Target, a DUF86-containing protein from Desulfofervidus auxilii: MILKERIIKERVKELKEVIENLKEISQLSQDEFVSSYKHYWLAERGLQLAAEILFDIGNHILAGYYKISAKDYEDILDKLKEMKVISPNLRNRLLGLGGFRNILVHEYLIIDRNKIYDELKTGLIDFEDFIKETISWLKKVK

Starting minibinder, 66 residues: DSRFLVLAQYLKFASEVRKIGGTDEKKIEEIFEEKLKIMKENGLSEEDIEKFKEYAKEFLEKLREQ

The two are predicted to dock like this:
Amino acid sequence: MILKERIIKERVKELKEVIENLKEISQLSQDEFVSSYKHYWLAERGLQLAAEILFDIGNHILAGYYKISAKDYEDILDKLKEMKVISPNLRNRLLGLGGFRNILVHEYLIIDRNKIYDELKTGLIDFEDFIKETISWLKKVK
Amino acid sequence: DSRFLVLAQYLKFASEVRKIGGTDEKKIEEIFEEKLKIMKENGLSEEDIEKFKEYAKEFLEKLREQ
């Protein structure tokens, strides 16, 4: 119980740090962001890490508290919703995150840097909401 | 609102079009329809599907400018 909670809290801290780093990049102008590989490569890697940590948190919750083994990324989200770890609204907003993560890993060069920038400006809230709902769930699962 | 699914399908569309060289209009249409099918099967709203279409159109216009 306590060890399961500690691991989840450690991953949440890691996810928060990745999100904060992504927010720093989001403070750049769009032109600054798309013109330098130092920025868009870091953003691509940061988004990949954020997605991976989110799914790792989901797996720890499902395996550690519910003895559920998810089949793939989308199944993690479905099971988290079914167990009321995350809301249906958040699950719907995260739909496709696994596919997005796979693109960042397998498509070495991101074709549309402007879309990555838009994600930094408007999409980090989904990761923040996952953190909030995970923390809220942790308080309830005593 | 399934923003990640729309984004993922668009990025896959763009990547696949680049891999075939970007000039085979019949093949481009096949790739486009495949991504639409996936989004419709996942129950994405008409608004989300229109966003994908807008992204794909924008990409193809830029590709043809080259």
């Amino acid at each position: 119980m306590i060890l399961k909670e500690r691991i989840i809290k450690e991953r949440v801290k890691e996810l928060k740090e990745v999100i904060e780093n992504l927010k720093e990049i989001s403070q750049l102008s769009q032109d600054e962001f798309v013109s330098s590989y130092k920025h868009y490569w870091l953003a691509e890697r940061g988004l990949q890490l954020a997605a991976e940590i989110l799914f790792d948190i989901g797996n720890h919750i499902l395996a550690g508290y519910y003895k559920i083994s998810a089949k793939d990324y989308e199944d993690i989200l479905d099971k988290l919703k079914e167990m009321k770890v995350i809301s249906p609204n958040l699950r719907n907003r995260l739909l496709g995150l696994g596919g997005f993560r796979n693109i960042l890993v397998h498509e070495y060069l991101i074709i549309d840097r402007n879309k990555i920038y838009d994600e930094l400006k408007t999409g980090l809230i989904d990761f923040e909401d996952f953190i909030k709902e995970t923390i809220s769930w942790l308080k309830k699962v005593k | 609102d399934s923003r990640f699914l729309v984004l993922a399908q668009y990025l896959k569309f763009a990547s696949e079009v680049r891999k075939i060289g970007g000039t085979d209009e019949k093949k481009i249409e096949e790739i486009f329809e495949e991504k639409l099918k996936i989004m419709k099967e996942n129950g994405l709203s008409e608004e989300d599907i229109e966003k994908f279409k807008e992204y794909a159109k924008e990409f193809l216009e830029k590709l043809r400018e080259q």

The binder lays its first helix across a nonpolar patch of the target that includes Leu95, Leu97, Phe100 and Ile103, bordered by charged Glu107, Asp112, Lys115, Glu119 and Asp126. Below, every residue numbered above 90 is the target's, and the rest are the binder's. All complexes are modelled, and all outcomes are predicted from them rather than measured.

## Round 1: position 44

Loop residue Leu44 only grazes target Leu95. What does swapping leucine 44 to isoleucine do?

Result: The swap is predicted to be neutral, so the starting design remains the current lead. Ile44 makes no lasting contact, suggesting a peripheral position.

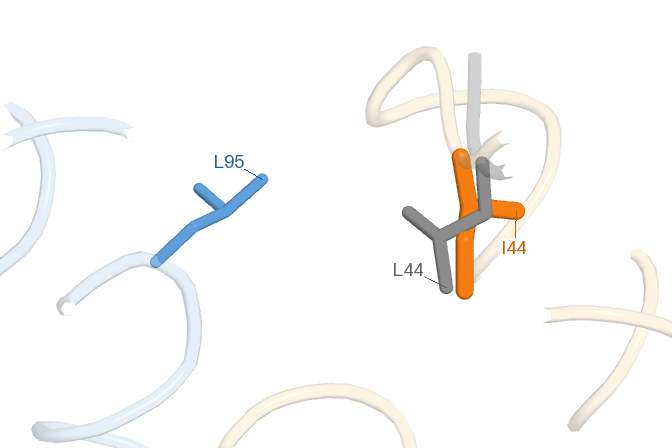
Leucine 44 (old side chain, gray) to isoleucine (new, orange), with target Leu95 (blue). Throughout, dashed lines are the polar contacts of just the one model drawn; the text goes by what most predictions agree on, which may be fewer bonds.

## Round 2: positions 10 and 55

Tyr10, in helix 1, hydrogen bonds to target Asp112 and rests against Lys115, which Tyr55 in helix 3 also touches. What follows from tyrosine 10 to phenylalanine with tyrosine 55 to tryptophan?

Result: The pair is predicted to bind more weakly, with no reliable placement. Phenylalanine lacks the hydrogen-bonding hydroxyl and tryptophan adds bulk, so either could be responsible.

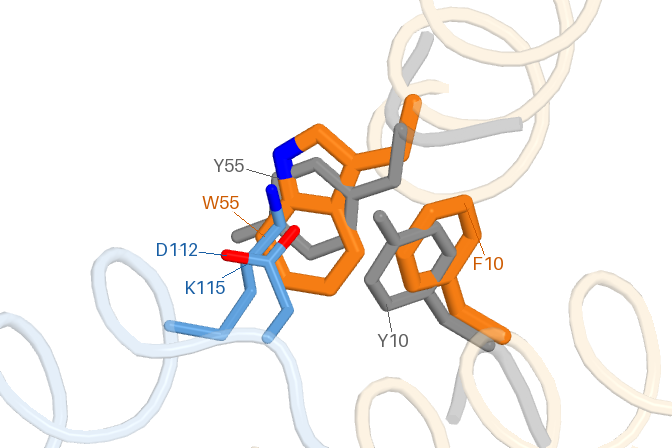
Tyrosine 10 to phenylalanine and tyrosine 55 to tryptophan, with target Asp112 and Lys115.

## Round 3: position 10

How does tyrosine 10 to leucine fare alone, beside the same Asp112 and Lys115?

Result: The modelled interaction gets far weaker, and the pose is uncertain. Losing both ring and hydroxyl probably removes an anchor.

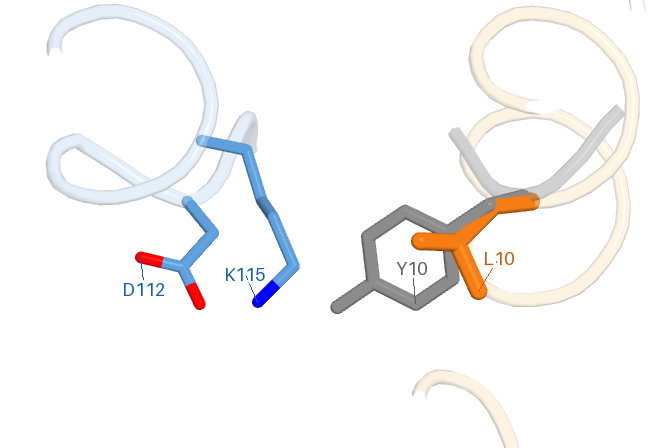
Tyrosine 10 to leucine, with target Asp112 and Lys115.

## Round 4: positions 1 and 15

Terminal Asp1 brushes target Asn92 and Arg93, while Ser15 in helix 1 hydrogen bonds to Glu107. What about aspartate 1 to serine with serine 15 to isoleucine?

Result: This design is predicted to bind more tightly and becomes the current lead. Ser1 stays marginal, Ile15 lies against Glu107 and Ile110, and binder Leu7 reaches Glu119. Added nonpolar packing may explain the gain, though neither swap is tested alone.

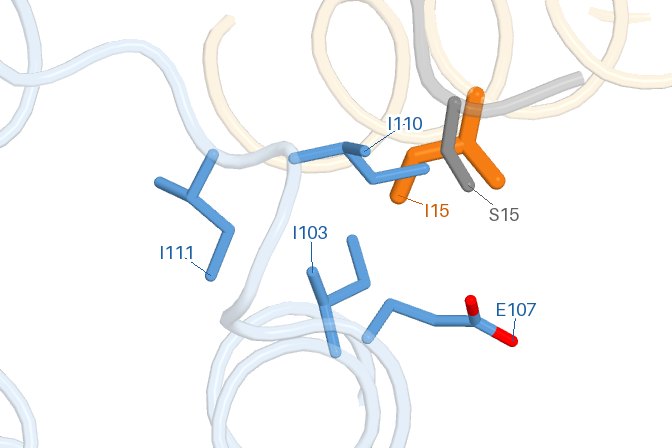
Serine 15 to isoleucine, with target Glu107 and Ile110.

## Round 5: position 2

Ser2, just before helix 1, hydrogen bonds to the backbone of target Asn92. What does serine 2 to glutamine do?

Result: It comes out behind in the prediction. Gln2 still bonds to Asn92, but Leu7 leaves Glu119 and binder Lys19 loses its salt bridge to Glu107. The longer side chain may shift the helix.

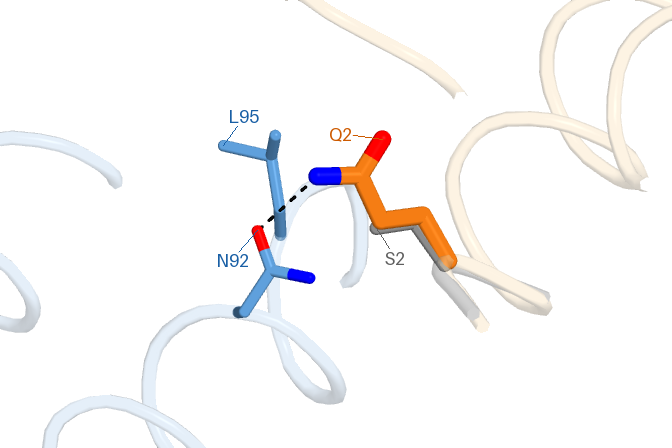
Serine 2 to glutamine, with target Asn92 and Leu95.

## Round 6: positions 4 and 10

Phe4, in helix 1, sits in a target pocket including Leu97, Phe100 and Phe127, while Tyr10 bonds to Asp112. How does phenylalanine 4 to leucine with tyrosine 10 to histidine fare?

Result: The pair is predicted to destabilize the complex greatly. Leu4 no longer reaches Glu119, Asp126 or Phe127, and His10 loses the Asp112 bond. Both replacements may be too short.

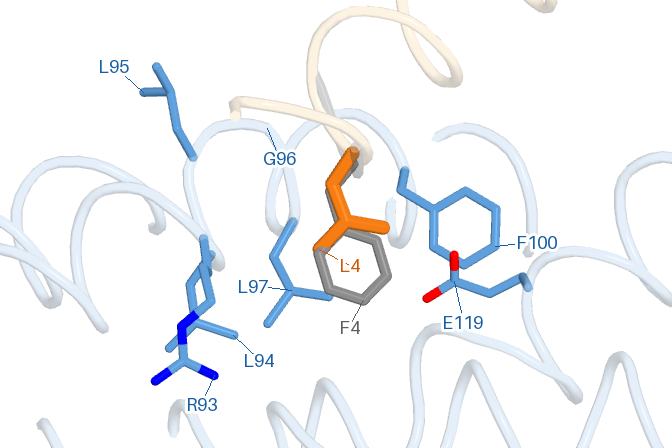
Phenylalanine 4 to leucine, with target Leu97, Phe100 and Glu119.

## Round 7: position 15

Ile15 contacts target Glu107 and Ile110. Does isoleucine 15 to leucine matter?

Result: The swap is predicted to be deleterious. Leu15 keeps both neighbours, but the Lys19 salt bridge to Glu107 disappears. Branching may matter, although the contacts explain little.

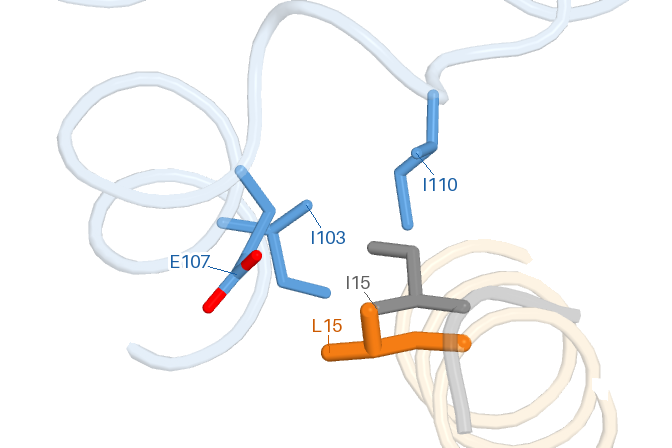
Isoleucine 15 to leucine, with target Ile103, Glu107 and Ile110.

## Round 8: positions 10 and 42

Tyr10 meets target Asp112 and Lys115, and Asn42 in helix 2 touches Leu95. What follows from tyrosine 10 to arginine with asparagine 42 to leucine?

Result: Predicted binding is far weaker, and no dependable pose emerges. Arginine could pair with Asp112 but may be repelled by Lys115. The part played by Leu42 is unresolved.

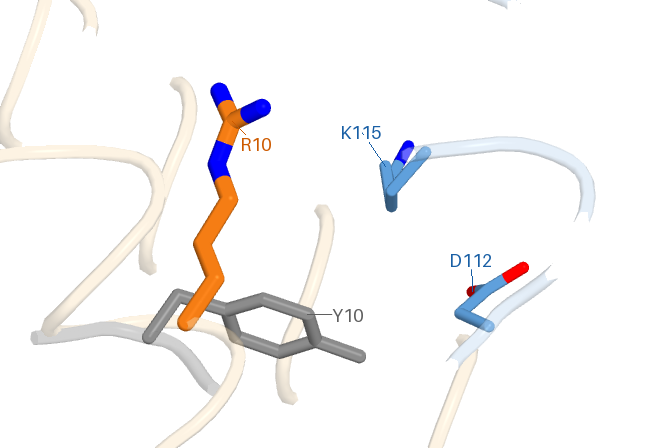
Tyrosine 10 to arginine, with target Asp112 and Lys115.

## Round 9: position 3

Arg3, in helix 1, forms a salt bridge with target Asp126 and bonds to the Thr122 backbone. What does arginine 3 to leucine do?

Result: The modelled interaction gets weaker. Leu3 leans on Glu119 and Thr122, and Tyr55 gains a hydrogen bond to Asp118, but these apparently cannot replace a positive charge at an acidic edge.

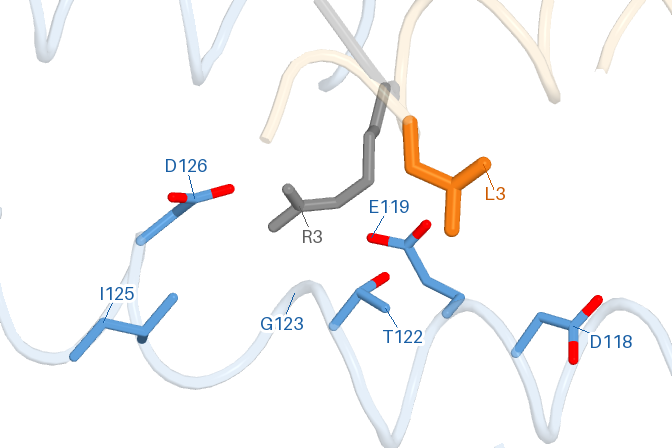
Arginine 3 to leucine, with target Glu119, Thr122 and Asp126.

## Round 10: positions 2 and 55

Ser2 bonds to target Asn92, and Tyr55 rests on Lys115. What about serine 2 to glutamine with tyrosine 55 to serine?

Result: The pair is predicted to bind more weakly. Gln2 and Ser55 hydrogen bond to those respective partners, but Arg3 loses the Thr122 backbone. Since Gln2 alone also trails, it may account for the drop.

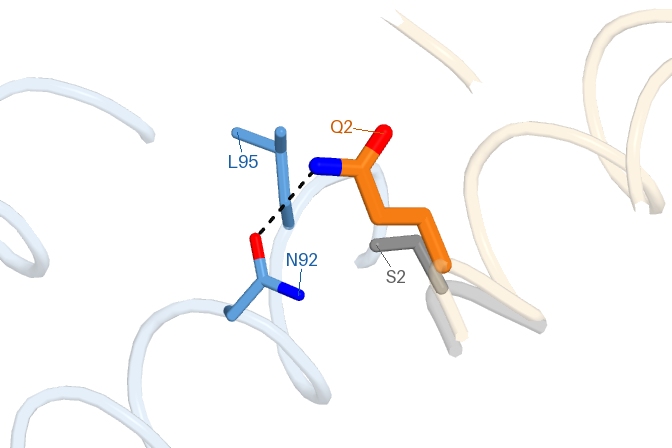
Serine 2 to glutamine, with target Asn92 and Leu95.

## Round 11: positions 11 and 55

Leu11, in helix 1, covers target Phe100, Ile103 and Ile111, while Tyr55 meets Lys115. How does leucine 11 to alanine with tyrosine 55 to glutamine fare?

Result: It comes out behind in the prediction. Gln55 keeps Lys115, but Ala11 reaches only Ile103, and binder Ala8 slips off Phe100. Poorer coverage of the nonpolar patch is a plausible cause.

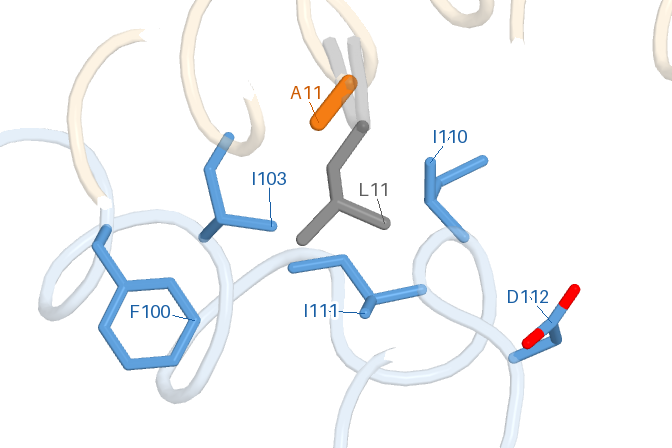
Leucine 11 to alanine, with target Phe100, Ile103 and Ile111.

## Round 12: positions 42 and 55

Asn42 touches target Leu95, and Tyr55 touches Lys115. What follows from asparagine 42 to valine with tyrosine 55 to tryptophan?

Result: The pair is predicted to be strongly deleterious, and the binder cannot be placed with confidence. Trp55 also accompanies the uncertain pose in round 2, but valine, a poor helix former, could contribute.

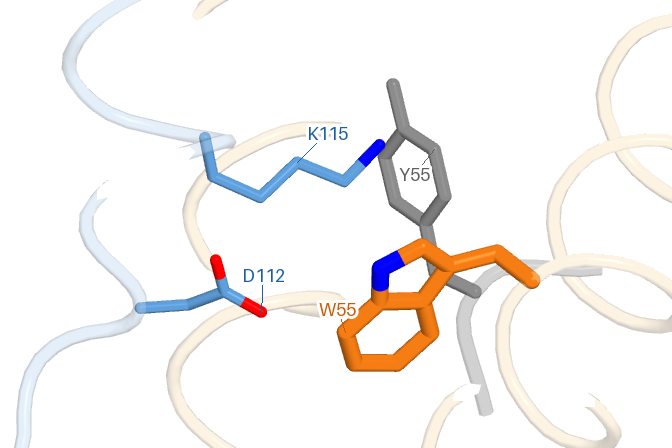
Tyrosine 55 to tryptophan, with target Asp112 and Lys115.

## Round 13: positions 1 and 7

Ser1 skims target Asn92 and Arg93, while Leu7 in helix 1 sits among Phe100, Lys115 and Glu119. What about serine 1 to glutamine with leucine 7 to tryptophan?

Result: The modelled interaction gets much weaker, leaving no trustworthy pose. Crowding by tryptophan seems likelier than an effect at the terminus, though the swaps are not separated.

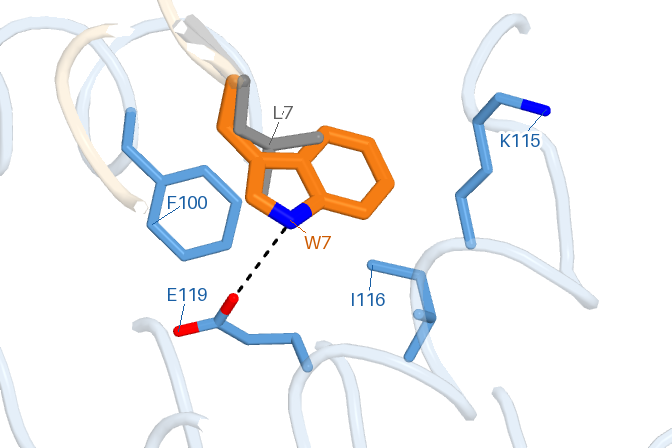
Leucine 7 to tryptophan, with target Phe100, Lys115 and Glu119.

## Round 14: position 4

Phe4 contacts target Leu97, Phe100 and Phe127, and also acidic Glu119 and Asp126. What does phenylalanine 4 to tryptophan do?

Result: It is predicted to bind far more tightly and becomes the current lead. Trp4 keeps the nonpolar contacts, adds Gly123 and hydrogen bonds to Asp126, while Arg3 gives up that aspartate and gains a bond to Thr122. The indole probably fills the pocket better while offering its NH to the acid.

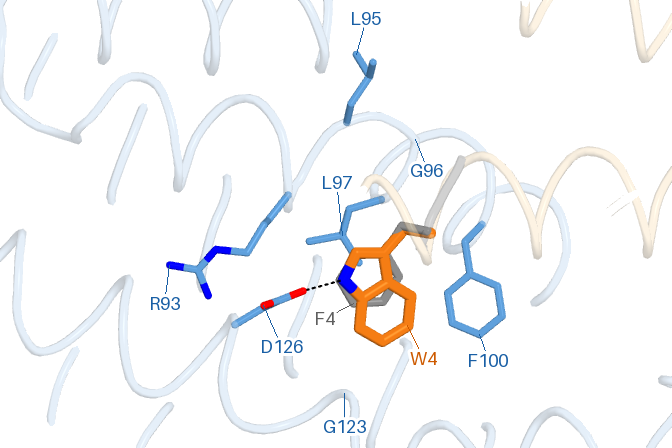
Phenylalanine 4 to tryptophan, with target Phe100, Gly123 and Asp126.

## Round 15: positions 5 and 12

In helix 1, Leu5 lies over target Leu95 and Gly96, sharing a backbone hydrogen bond with Leu95, and Lys12 touches Ile103. How does leucine 5 to phenylalanine with lysine 12 to arginine fare?

Result: The pair is predicted to stabilize the complex, and both swaps join the current lead. Their partners are unchanged, so the contacts do not explain the gain. Either larger side chain might cover more surface.

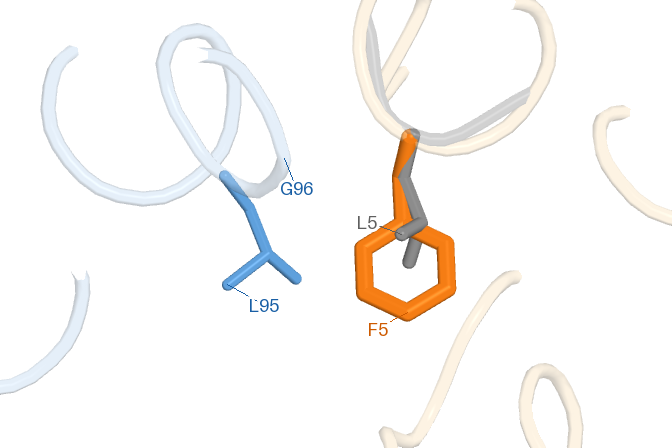
Leucine 5 to phenylalanine, with target Leu95 and Gly96.

## Round 16: positions 14 and 55

Ala14, in helix 1, now has no persistent target contact, and Tyr55 rests on Lys115. What about alanine 14 to threonine with tyrosine 55 to serine?

Result: Predicted binding is about the same, and the current lead stays. Ser55 hydrogen bonds to Lys115, while binder Glu58 loses its salt bridge to that lysine, perhaps an even trade.

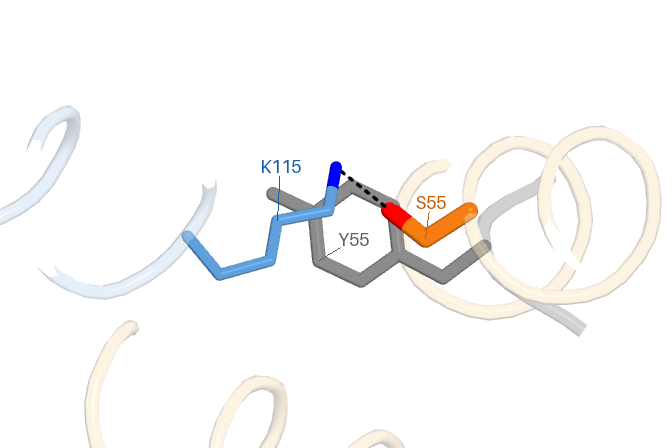
Tyrosine 55 to serine, with target Lys115.

## Round 17: positions 7 and 11

Leu7 touches target Phe100, Lys115 and Glu119, and Leu11 touches Phe100 and Ile103. What follows from leucine 7 to tyrosine with leucine 11 to glutamine?

Result: The pair comes out far behind in the prediction. Tyr7 trades Glu119 for Ile116, and Gln11 bonds to the Ile110 and Asp112 backbones, but both Gln11 and Ala8 lose Phe100. The new polar bonds probably fail to repay the lost packing.

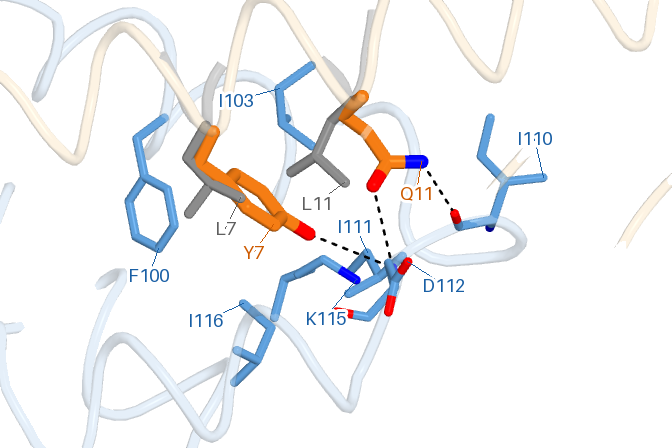
Leucine 7 to tyrosine and leucine 11 to glutamine, with target Phe100, Ile110, Asp112 and Ile116.

## What the predictions favor

The best design, from round 15, carries Ser1, Trp4, Phe5, Arg12 and Ile15. It has a confidently modelled interface and is predicted to bind far more tightly than the start.

Final sequence: SSRWFVLAQYLRFAIEVRKIGGTDEKKIEEIFEEKLKIMKENGLSEEDIEKFKEYAKEFLEKLREQ

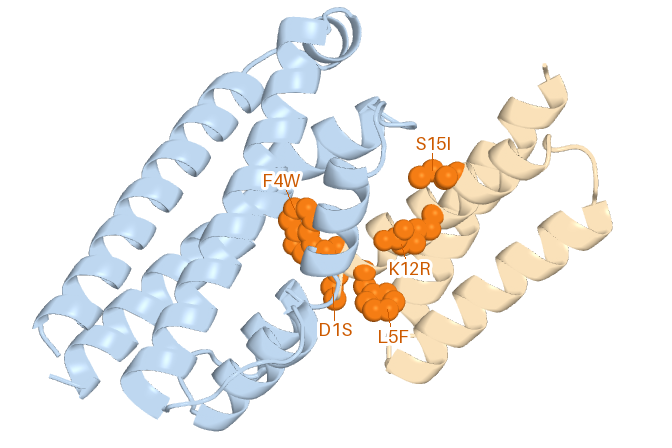
The final complex, with the target pale blue, the binder pale orange and changed side chains as orange spheres.

Helix 1 carries the interface. The predictions favor tryptophan at position 4, combining pocket packing with a bond to target Asp126, tyrosine at 10 for Asp112, and leucines at 7 and 11 over Phe100. Around these, they prefer a small serine at 2, arginine at 3 by the acidic edge, and isoleucine over leucine at 15. Phe5 and Arg12 are supported only as a pair.

They argue against replacing Tyr10, putting glutamine at 2 or putting leucine at 3. On the less certain evidence of paired swaps, they also disfavor a smaller residue at 4, large aromatics at 7, small or polar residues at 11, and tryptophan at 55.